# Varying an antibody Fv against a bacteriophage protein

The target is a bacteriophage protein from Burkholderiaceae, and the sequence used here may represent one domain of it. Its binding site is built from loops and neighboring strands, with a stretch of helix alongside, and presents both charged and nonpolar side chains.

Target sequence: MNVVEIKSCESQTTLSLSLYSGDEDEVRFLATISGAPFTGEILASTYVSGPPTALFDAMAASWTGWSGPKCWHAIDGELPLTATTTSLGKVTLIVEMRAASGDYTDTATATLKLEAGSLDRIADDVRSLFSA

Starting Fv: VH: QVQLVQSGAEVKKPGASVKVSCKASGYTFTDYTMHWVRQAPGQGLEWMGYIQLLWGYKSYHQNFKDRVTMTRDTSISTAYMELSRLRSDDTAVYYCARTGYSPDLRIFMGIWGQGTTVTVSS VL: DIVMSQSPSSLSASVGDRVTITCKSSQSIYYDTRNKDALAWYQQKPGKSPKLLIYWASTRLSGVPDRFSGSGSGTDFTLTISSLQPEDFATYYCQQARRPFTFGQGTKLEIK

Modelled complex:
Amino acid sequence: MNVVEIKSCESQTTLSLSLYSGDEDEVRFLATISGAPFTGEILASTYVSGPPTALFDAMAASWTGWSGPKCWHAIDGELPLTATTTSLGKVTLIVEMRAASGDYTDTATATLKLEAGSLDRIADDVRSLFSA
Amino acid sequence: QVQLVQSGAEVKKPGASVKVSCKASGYTFTDYTMHWVRQAPGQGLEWMGYIQLLWGYKSYHQNFKDRVTMTRDTSISTAYMELSRLRSDDTAVYYCARTGYSPDLRIFMGIWGQGTTVTVSS
Amino acid sequence: DIVMSQSPSSLSASVGDRVTITCKSSQSIYYDTRNKDALAWYQQKPGKSPKLLIYWASTRLSGVPDRFSGSGSGTDFTLTISSLQPEDFATYYCQQARRPFTFGQGTKLEIK
């Protein structure tokens, strides 16, 4: 089982993505935040929303910067991903985690800083993970 | 406010292709998934497929997989469904339908276009 | 495909009647991330687009009158109209949303 690790360039915070299960209609994957003051893990689904590959491809294609946020979210909102550019070749990736269902109101949020020069490699890794 | 407006009726001969458009307004186009559903005269609803509008991921029903192409142009908030090698039994009303607004509704078709009548006859 | 079988295919009823329409799936449509069955009910009036009424088997969409209710679980589902009104003349469709989507054949409701 392949794992993609996306490490912040300004901290130890790391987003890890790995496949959990899947078929032609849906891939389930684990998203893990580690290396921060906390660890967190959520199971997310590509059902109807598709995989997050397109977000990272779009970031890499616009590596010089973009206006407004680029977003991906799982169908039930369990893993919102939001990417904005900052000046000077940096990207801020905000990772939110929350329960897909139930009464839970708890959420976790981590912020990663990515170098623009790393975006092609990150996009290639994510695309490889979700290649179907 | 939120609207899906489809292109006008089409009359086609067998063997031709048809491309139906579905223009969205009143919301952020790429936040949702667009479905295509058809209804032959006097018949029920038949799901054809969907396209995820942010990045173009598609899923087609096997009955249409070899003849349908779903695309979108995010710059004009428009989805397209093209059906090739038309037969007389492709005569139907073709609908675009978007998922609903909330996370609870994202796999259910909450907003529908007005439909596009496609008639295939010799 | 998951086959969705509706019954009856048509029925006639009077204003004020209680009407029940059933829908059976050929396999489970349970969606474990929501702990609910992925089933919707649609209303379609002649010449109009379908309109969503009920989702997640029993949740009524905002704006849908209280007389419409959905119930059931597993593979057996029911749409009930508790007091039929003249505007309820329509065809009703169930739909599974677990793999990816199939509609039932429809139930035509005539008021008479």

Residues are numbered sequentially along each chain, not by an antibody numbering scheme. All structures and binding outcomes here are predictions, with no experimental measurements behind them.

In the starting model, heavy-chain T33 and Y50 and light-chain F101 gather around target V48, while heavy-chain R106 and I107 lie against target I75. The light chain supplies the salt bridges: its D32, R34, R98 and R99 pair with target R28, D76, E26 and D23, respectively. Each mutant is made from, and compared with, the best design so far, called the baseline.

## Light-chain Y31V

The light-chain mutation Y31V greatly reduces predicted binding. In the baseline, this CDR-L1 tyrosine only grazes target E26, S45, Y47, I75 and D76. The valine mutant cannot be placed reliably on the target, so it offers no new contacts to compare. A β-branched side chain may suit the loop poorly, but the faint original contacts do not explain so large a loss. Tyrosine stays.

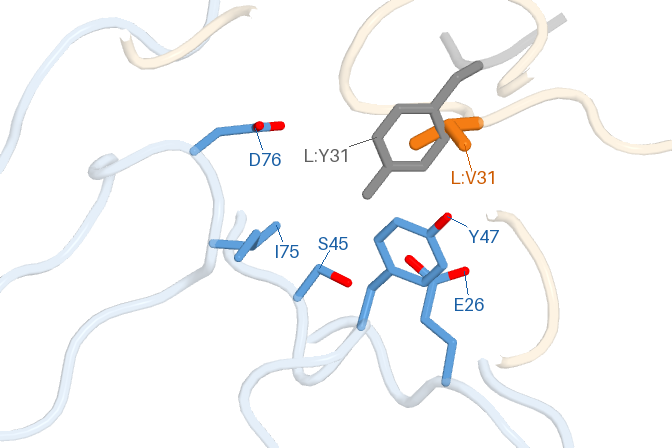
Light-chain Y31V, with the old side chain in gray, the new one in orange, and target E26, S45, Y47, I75 and D76 in blue. The close-ups each come from a single predicted structure, whose polar contacts are dashed; a bond that most other predictions lack is treated as absent in the text.

## Heavy-chain T33W

With heavy-chain T33W, predicted binding is sharply reduced. The small CDR-H1 threonine rests against target V48, whereas the mutant has no dependable bound arrangement. Tryptophan is much larger, and since other binder residues already surround V48, it probably has too little room. The baseline is kept.

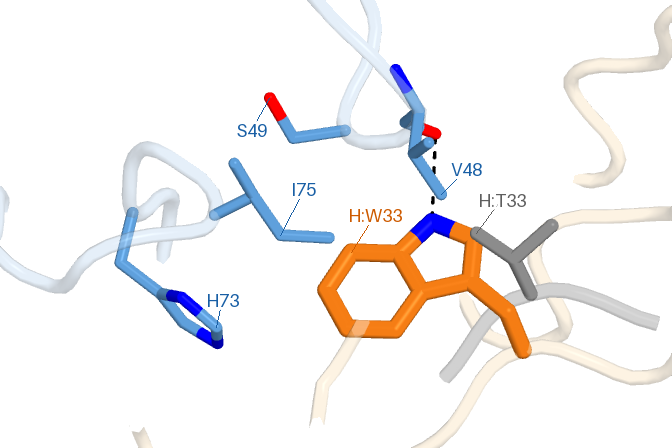
Heavy-chain T33W beside target V48, S49, H73 and I75.

## Heavy-chain Y50T and R106Y

Combining heavy-chain Y50T and R106Y leaves predicted binding greatly reduced. In the baseline, Y50 of CDR-H2 contacts target V48, and R106 of CDR-H3 lies along target H73 and I75 while hydrogen bonding to H73. The model finds no convincing complex for the mutant. Threonine lacks the reach of an aromatic ring, and tyrosine lacks the flexibility and charge of arginine, so either mutation could be responsible. Neither is retained.

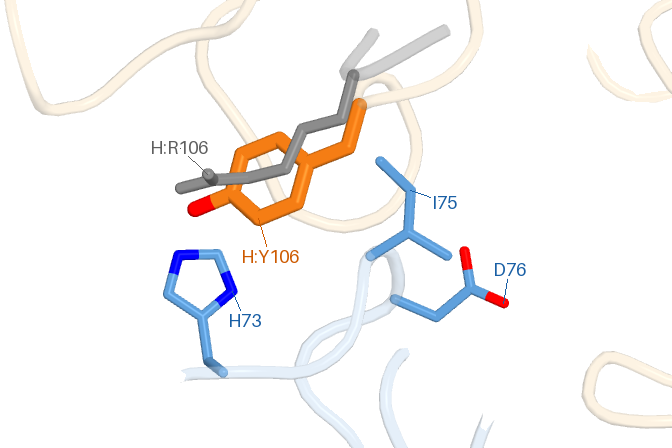
Heavy-chain R106Y with target H73, I75 and D76.

## Heavy-chain Y50N and light-chain R99T

Predicted binding is much reduced when heavy-chain Y50N accompanies light-chain R99T. The tyrosine that covers target V48 becomes a smaller polar residue, and the CDR-L3 arginine that pairs with target D23 becomes short and neutral. How this mutant would sit on the target is uncertain. Lost packing and lost charge attraction are both plausible causes, and the starting design remains the baseline.

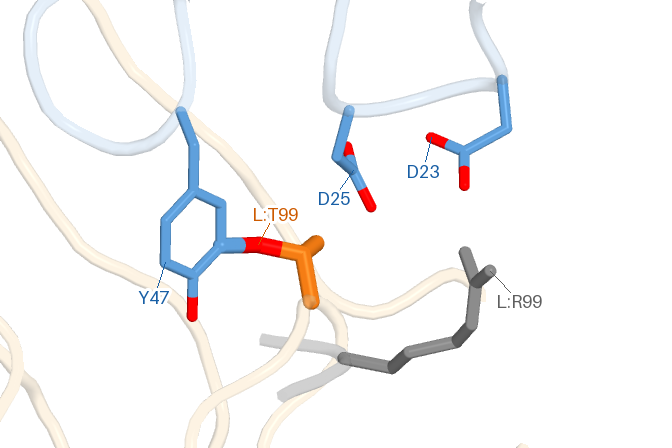
Light-chain R99T near target D23, D25 and Y47.

## Light-chain R99K

Light-chain R99K improves predicted binding. Arginine forms a salt bridge with target D23, while lysine bridges to both D23 and D25. Elsewhere, heavy-chain Q52 loses its contact with target S49. Because the charge is the same, the gain probably comes from geometry: the compact ammonium group of lysine may fit better between the carboxylates of this acidic loop. This mutant becomes the baseline.

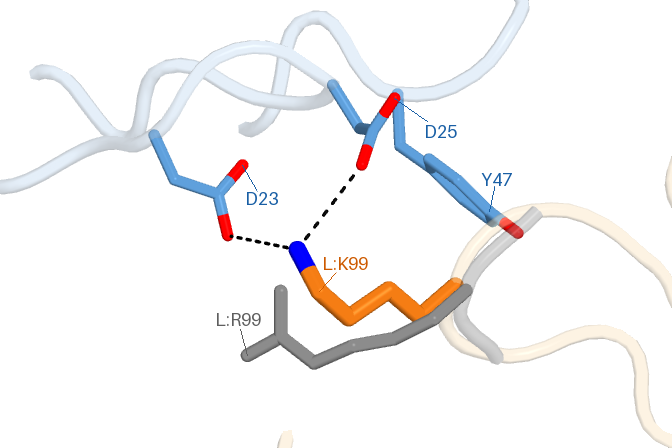
Light-chain R99K shown with target D23, D25 and Y47.

## Light-chain D32Y and R98M

The light-chain pair D32Y and R98M strongly reduces predicted binding. In the baseline, D32 pairs with target R28. R98 pairs with target E26 and makes a backbone hydrogen bond to target Y47, although it also lies near the like charge of R28.

Methionine would relieve that repulsion, but neither new side chain can form a salt bridge, and no reliable complex emerges. The lost charge pairing may outweigh any relief, though the two mutations cannot be judged separately. Both are dropped.

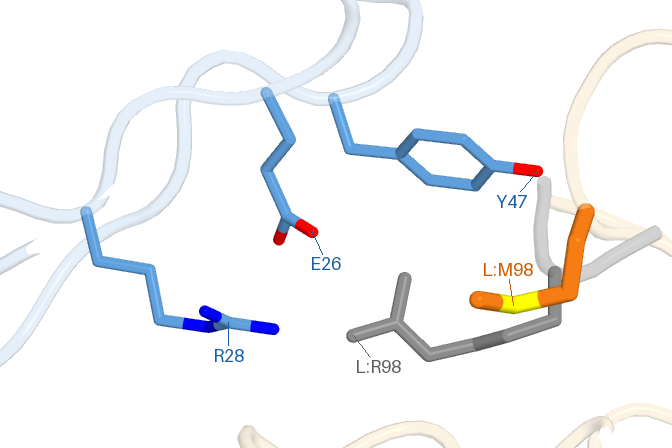
Light-chain R98M alongside target E26, R28 and Y47.

## Heavy-chain D104L

Predicted binding is essentially unchanged by heavy-chain D104L. Neither aspartate nor leucine at this CDR-H3 position makes a persistent contact with the target, which may be why such different chemistry is tolerated. Light-chain F101 gains packing against target V48, without a clear benefit overall. The baseline keeps its aspartate.

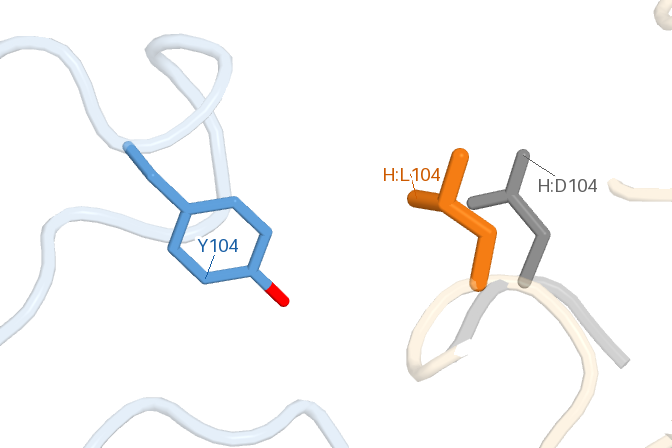
Heavy-chain D104L and target Y104.

## Heavy-chain P103N

Heavy-chain P103N leaves predicted binding about the same. Proline only brushes target I75, and asparagine makes similarly marginal contact with target I75, D76 and G77. The amide gains no steady hydrogen bond to the target, and the loop appears able to do without the rigidity of proline. The mutation is not carried forward.

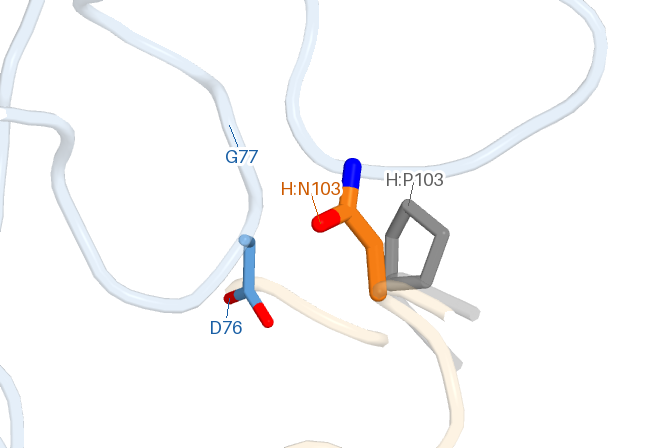
Heavy-chain P103N next to target D76 and G77.

## Light-chain R34K

With light-chain R34K, predicted binding is reduced. The CDR-L1 arginine both lies against target D76 and forms a salt bridge with it. Lysine keeps the packing but loses the bridge, hydrogen bonding to target Y104 instead, while heavy-chain Q52 regains contact with target S49.

These gains apparently do not replace the charge pairing with D76 in this baseline, and arginine stays. Compare light-chain position 99, where the same exchange helps: the value of a conservative mutation seems to depend on where it puts the charge.

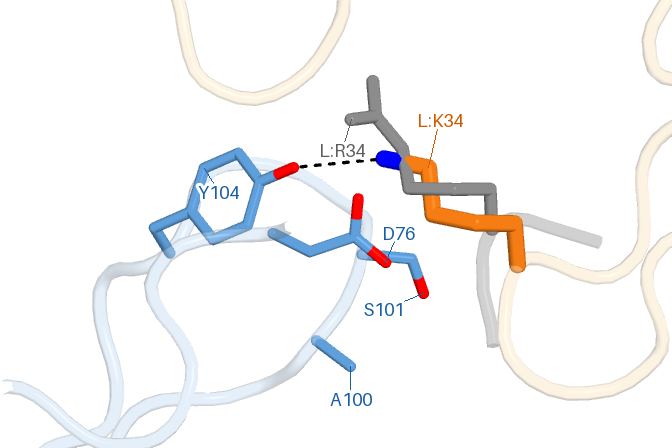
Light-chain R34K among target D76, A100, S101 and Y104.

## Heavy-chain Y50E and light-chain D32P

Together, heavy-chain Y50E and light-chain D32P reduce predicted binding severely. They remove the ring that contacts target V48 and the carboxylate that pairs with target R28, and the mutant has no well-defined placement. Glutamate would bring a charge beside a nonpolar side chain, while proline could distort CDR-L1. Every mutant that alters either position has fared poorly, but none isolates the effect of one mutation. The baseline stands.

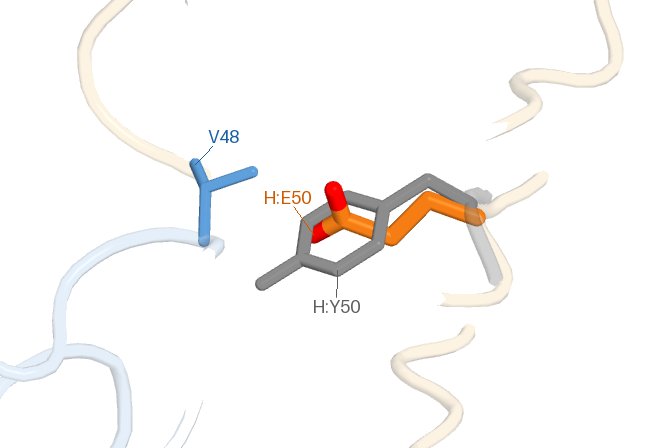
Heavy-chain Y50E near target V48, with the mutant superimposed on the pose of the earlier design.

## Light-chain R34V and K99W

The mutant carrying light-chain R34V and K99W shows greatly reduced predicted binding. In the baseline, R34 forms a salt bridge with target D76, and K99 does so with target D23 and D25. Valine and tryptophan offer no positive charge to these acidic loops, which may explain why no trustworthy complex is obtained. The bulk of tryptophan could also contribute. Neither mutation is kept.

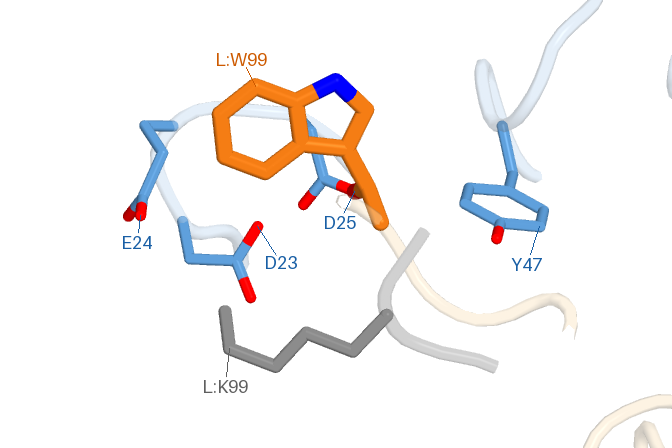
Light-chain K99W with target D23, E24, D25 and Y47.

## Light-chain Y31R

Light-chain Y31R greatly improves predicted binding. In the current baseline, tyrosine rests against target Y47. Arginine preserves that contact, forms salt bridges with target E26 and D76, packs against D76 and hydrogen bonds to target S45. Its hydrocarbon stem and charged tip seem well matched to an aromatic residue flanked by acids.

The surrounding contacts also shift and may share in the gain. Heavy-chain P103 meets target Y104, light-chain K99 adds a salt bridge to target E24, and light-chain F101 contacts target V48. Light-chain R34 gives up its bridge to D76 as the new arginine forms one. This mutant, which also carries R99K, becomes the baseline.

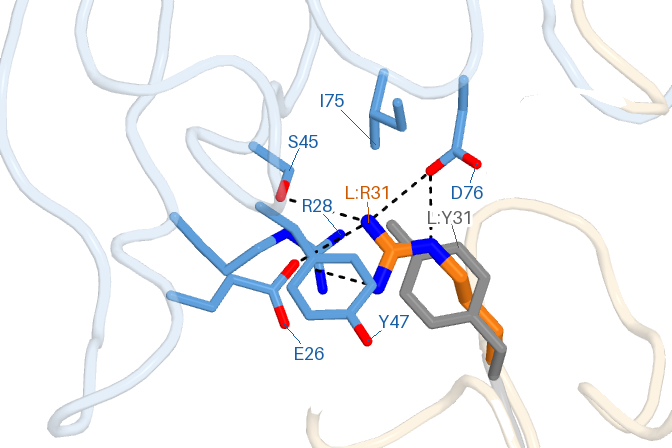
Light-chain Y31R amid target E26, R28, S45, Y47, I75 and D76.

## Heavy-chain P103I and light-chain P100K

Predicted binding is improved by heavy-chain P103I together with light-chain P100K. Isoleucine contacts target Y104, as proline does before it. In CDR-L3, lysine retains the packing against target D25 and the backbone hydrogen bond to target Y47, and adds salt bridges to target E24 and D25. Neighboring light-chain K99 releases those same acids and keeps target D23.

Heavy-chain R106 also gains a hydrogen bond to the backbone of target A74, and light-chain F101 replaces heavy-chain I107 against target Y47. Sharing the acidic loop between adjacent lysines is a plausible advantage, but neither mutation is tested alone. Both enter the baseline.

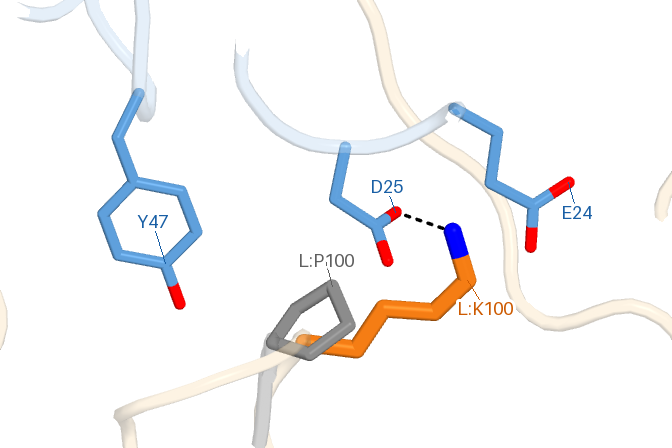
Light-chain P100K beside target E24, D25 and Y47.

## Light-chain R31S

After light-chain R31S, predicted binding is roughly unchanged. Serine only skims target D76, giving up the salt bridges to target E26 and D76, the hydrogen bond to S45 and the packing against Y47. It also removes a positive charge from the vicinity of target R28. Heavy-chain I103 gains contact with D76, while heavy-chain R106 loses its hydrogen bond to target A74.

The contacts do not readily explain why so much can be lost at no clear cost. Valine, arginine and serine are each tested in a different baseline, so the importance of this position may depend on the rest of the interface. Arginine is retained.

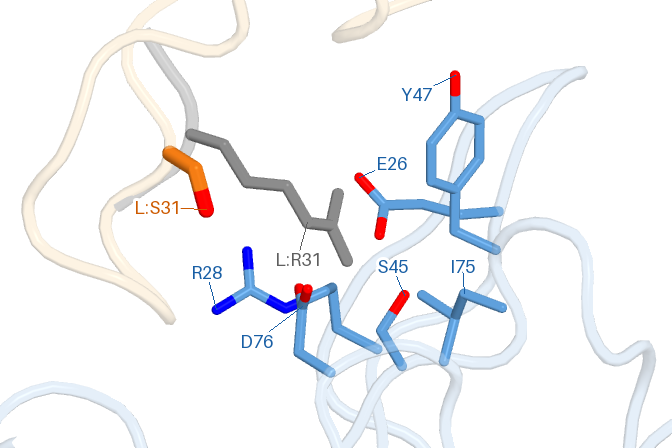
Light-chain R31S with target E26, R28, S45, Y47, I75 and D76.

## Light-chain Y31R, R99K and P100K with heavy-chain P103I

The best design in the series carries these four mutations, and its predicted binding is greatly improved over that of the starting Fv. Its interface is modelled with confidence.

Final Fv: VH: QVQLVQSGAEVKKPGASVKVSCKASGYTFTDYTMHWVRQAPGQGLEWMGYIQLLWGYKSYHQNFKDRVTMTRDTSISTAYMELSRLRSDDTAVYYCARTGYSIDLRIFMGIWGQGTTVTVSS VL: DIVMSQSPSSLSASVGDRVTITCKSSQSIYRDTRNKDALAWYQQKPGKSPKLLIYWASTRLSGVPDRFSGSGSGTDFTLTISSLQPEDFATYYCQQARKKFTFGQGTKLEIK

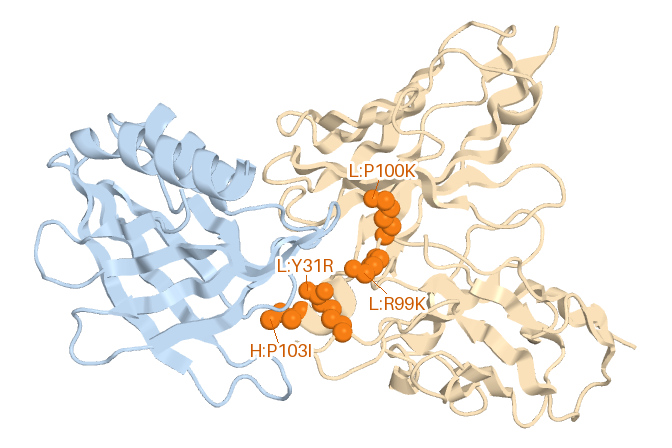
The whole final complex, with the target in pale blue, the binder in pale orange, and side chains that differ from the start as orange spheres.

The predictions favor a light chain that complements the charges of the target. Lysines at light-chain positions 99 and 100 serve target D23, E24 and D25, while light-chain R98 and D32 pair with target E26 and R28. Near target D76, arginine is preferred to lysine at light-chain position 34. Arginine is also preferred to tyrosine at light-chain position 31, although serine does about as well in the final design.

Around target V48, the favored designs keep a small residue at heavy-chain position 33 and the aromatic rings of heavy-chain Y50 and Y57 and light-chain F101. Heavy-chain W55 covers the target helix, and heavy-chain R106 and I107 together engage target H73 through I75. Support for most of these comes from modelled contacts or paired mutations. Heavy-chain positions 103 and 104 tolerate the substitutions tried.

The predictions argue against tryptophan at heavy-chain position 33, valine at light-chain position 31, and combinations that remove the ring of heavy-chain Y50 or replace the salt-bridging residues of the light chain with uncharged ones.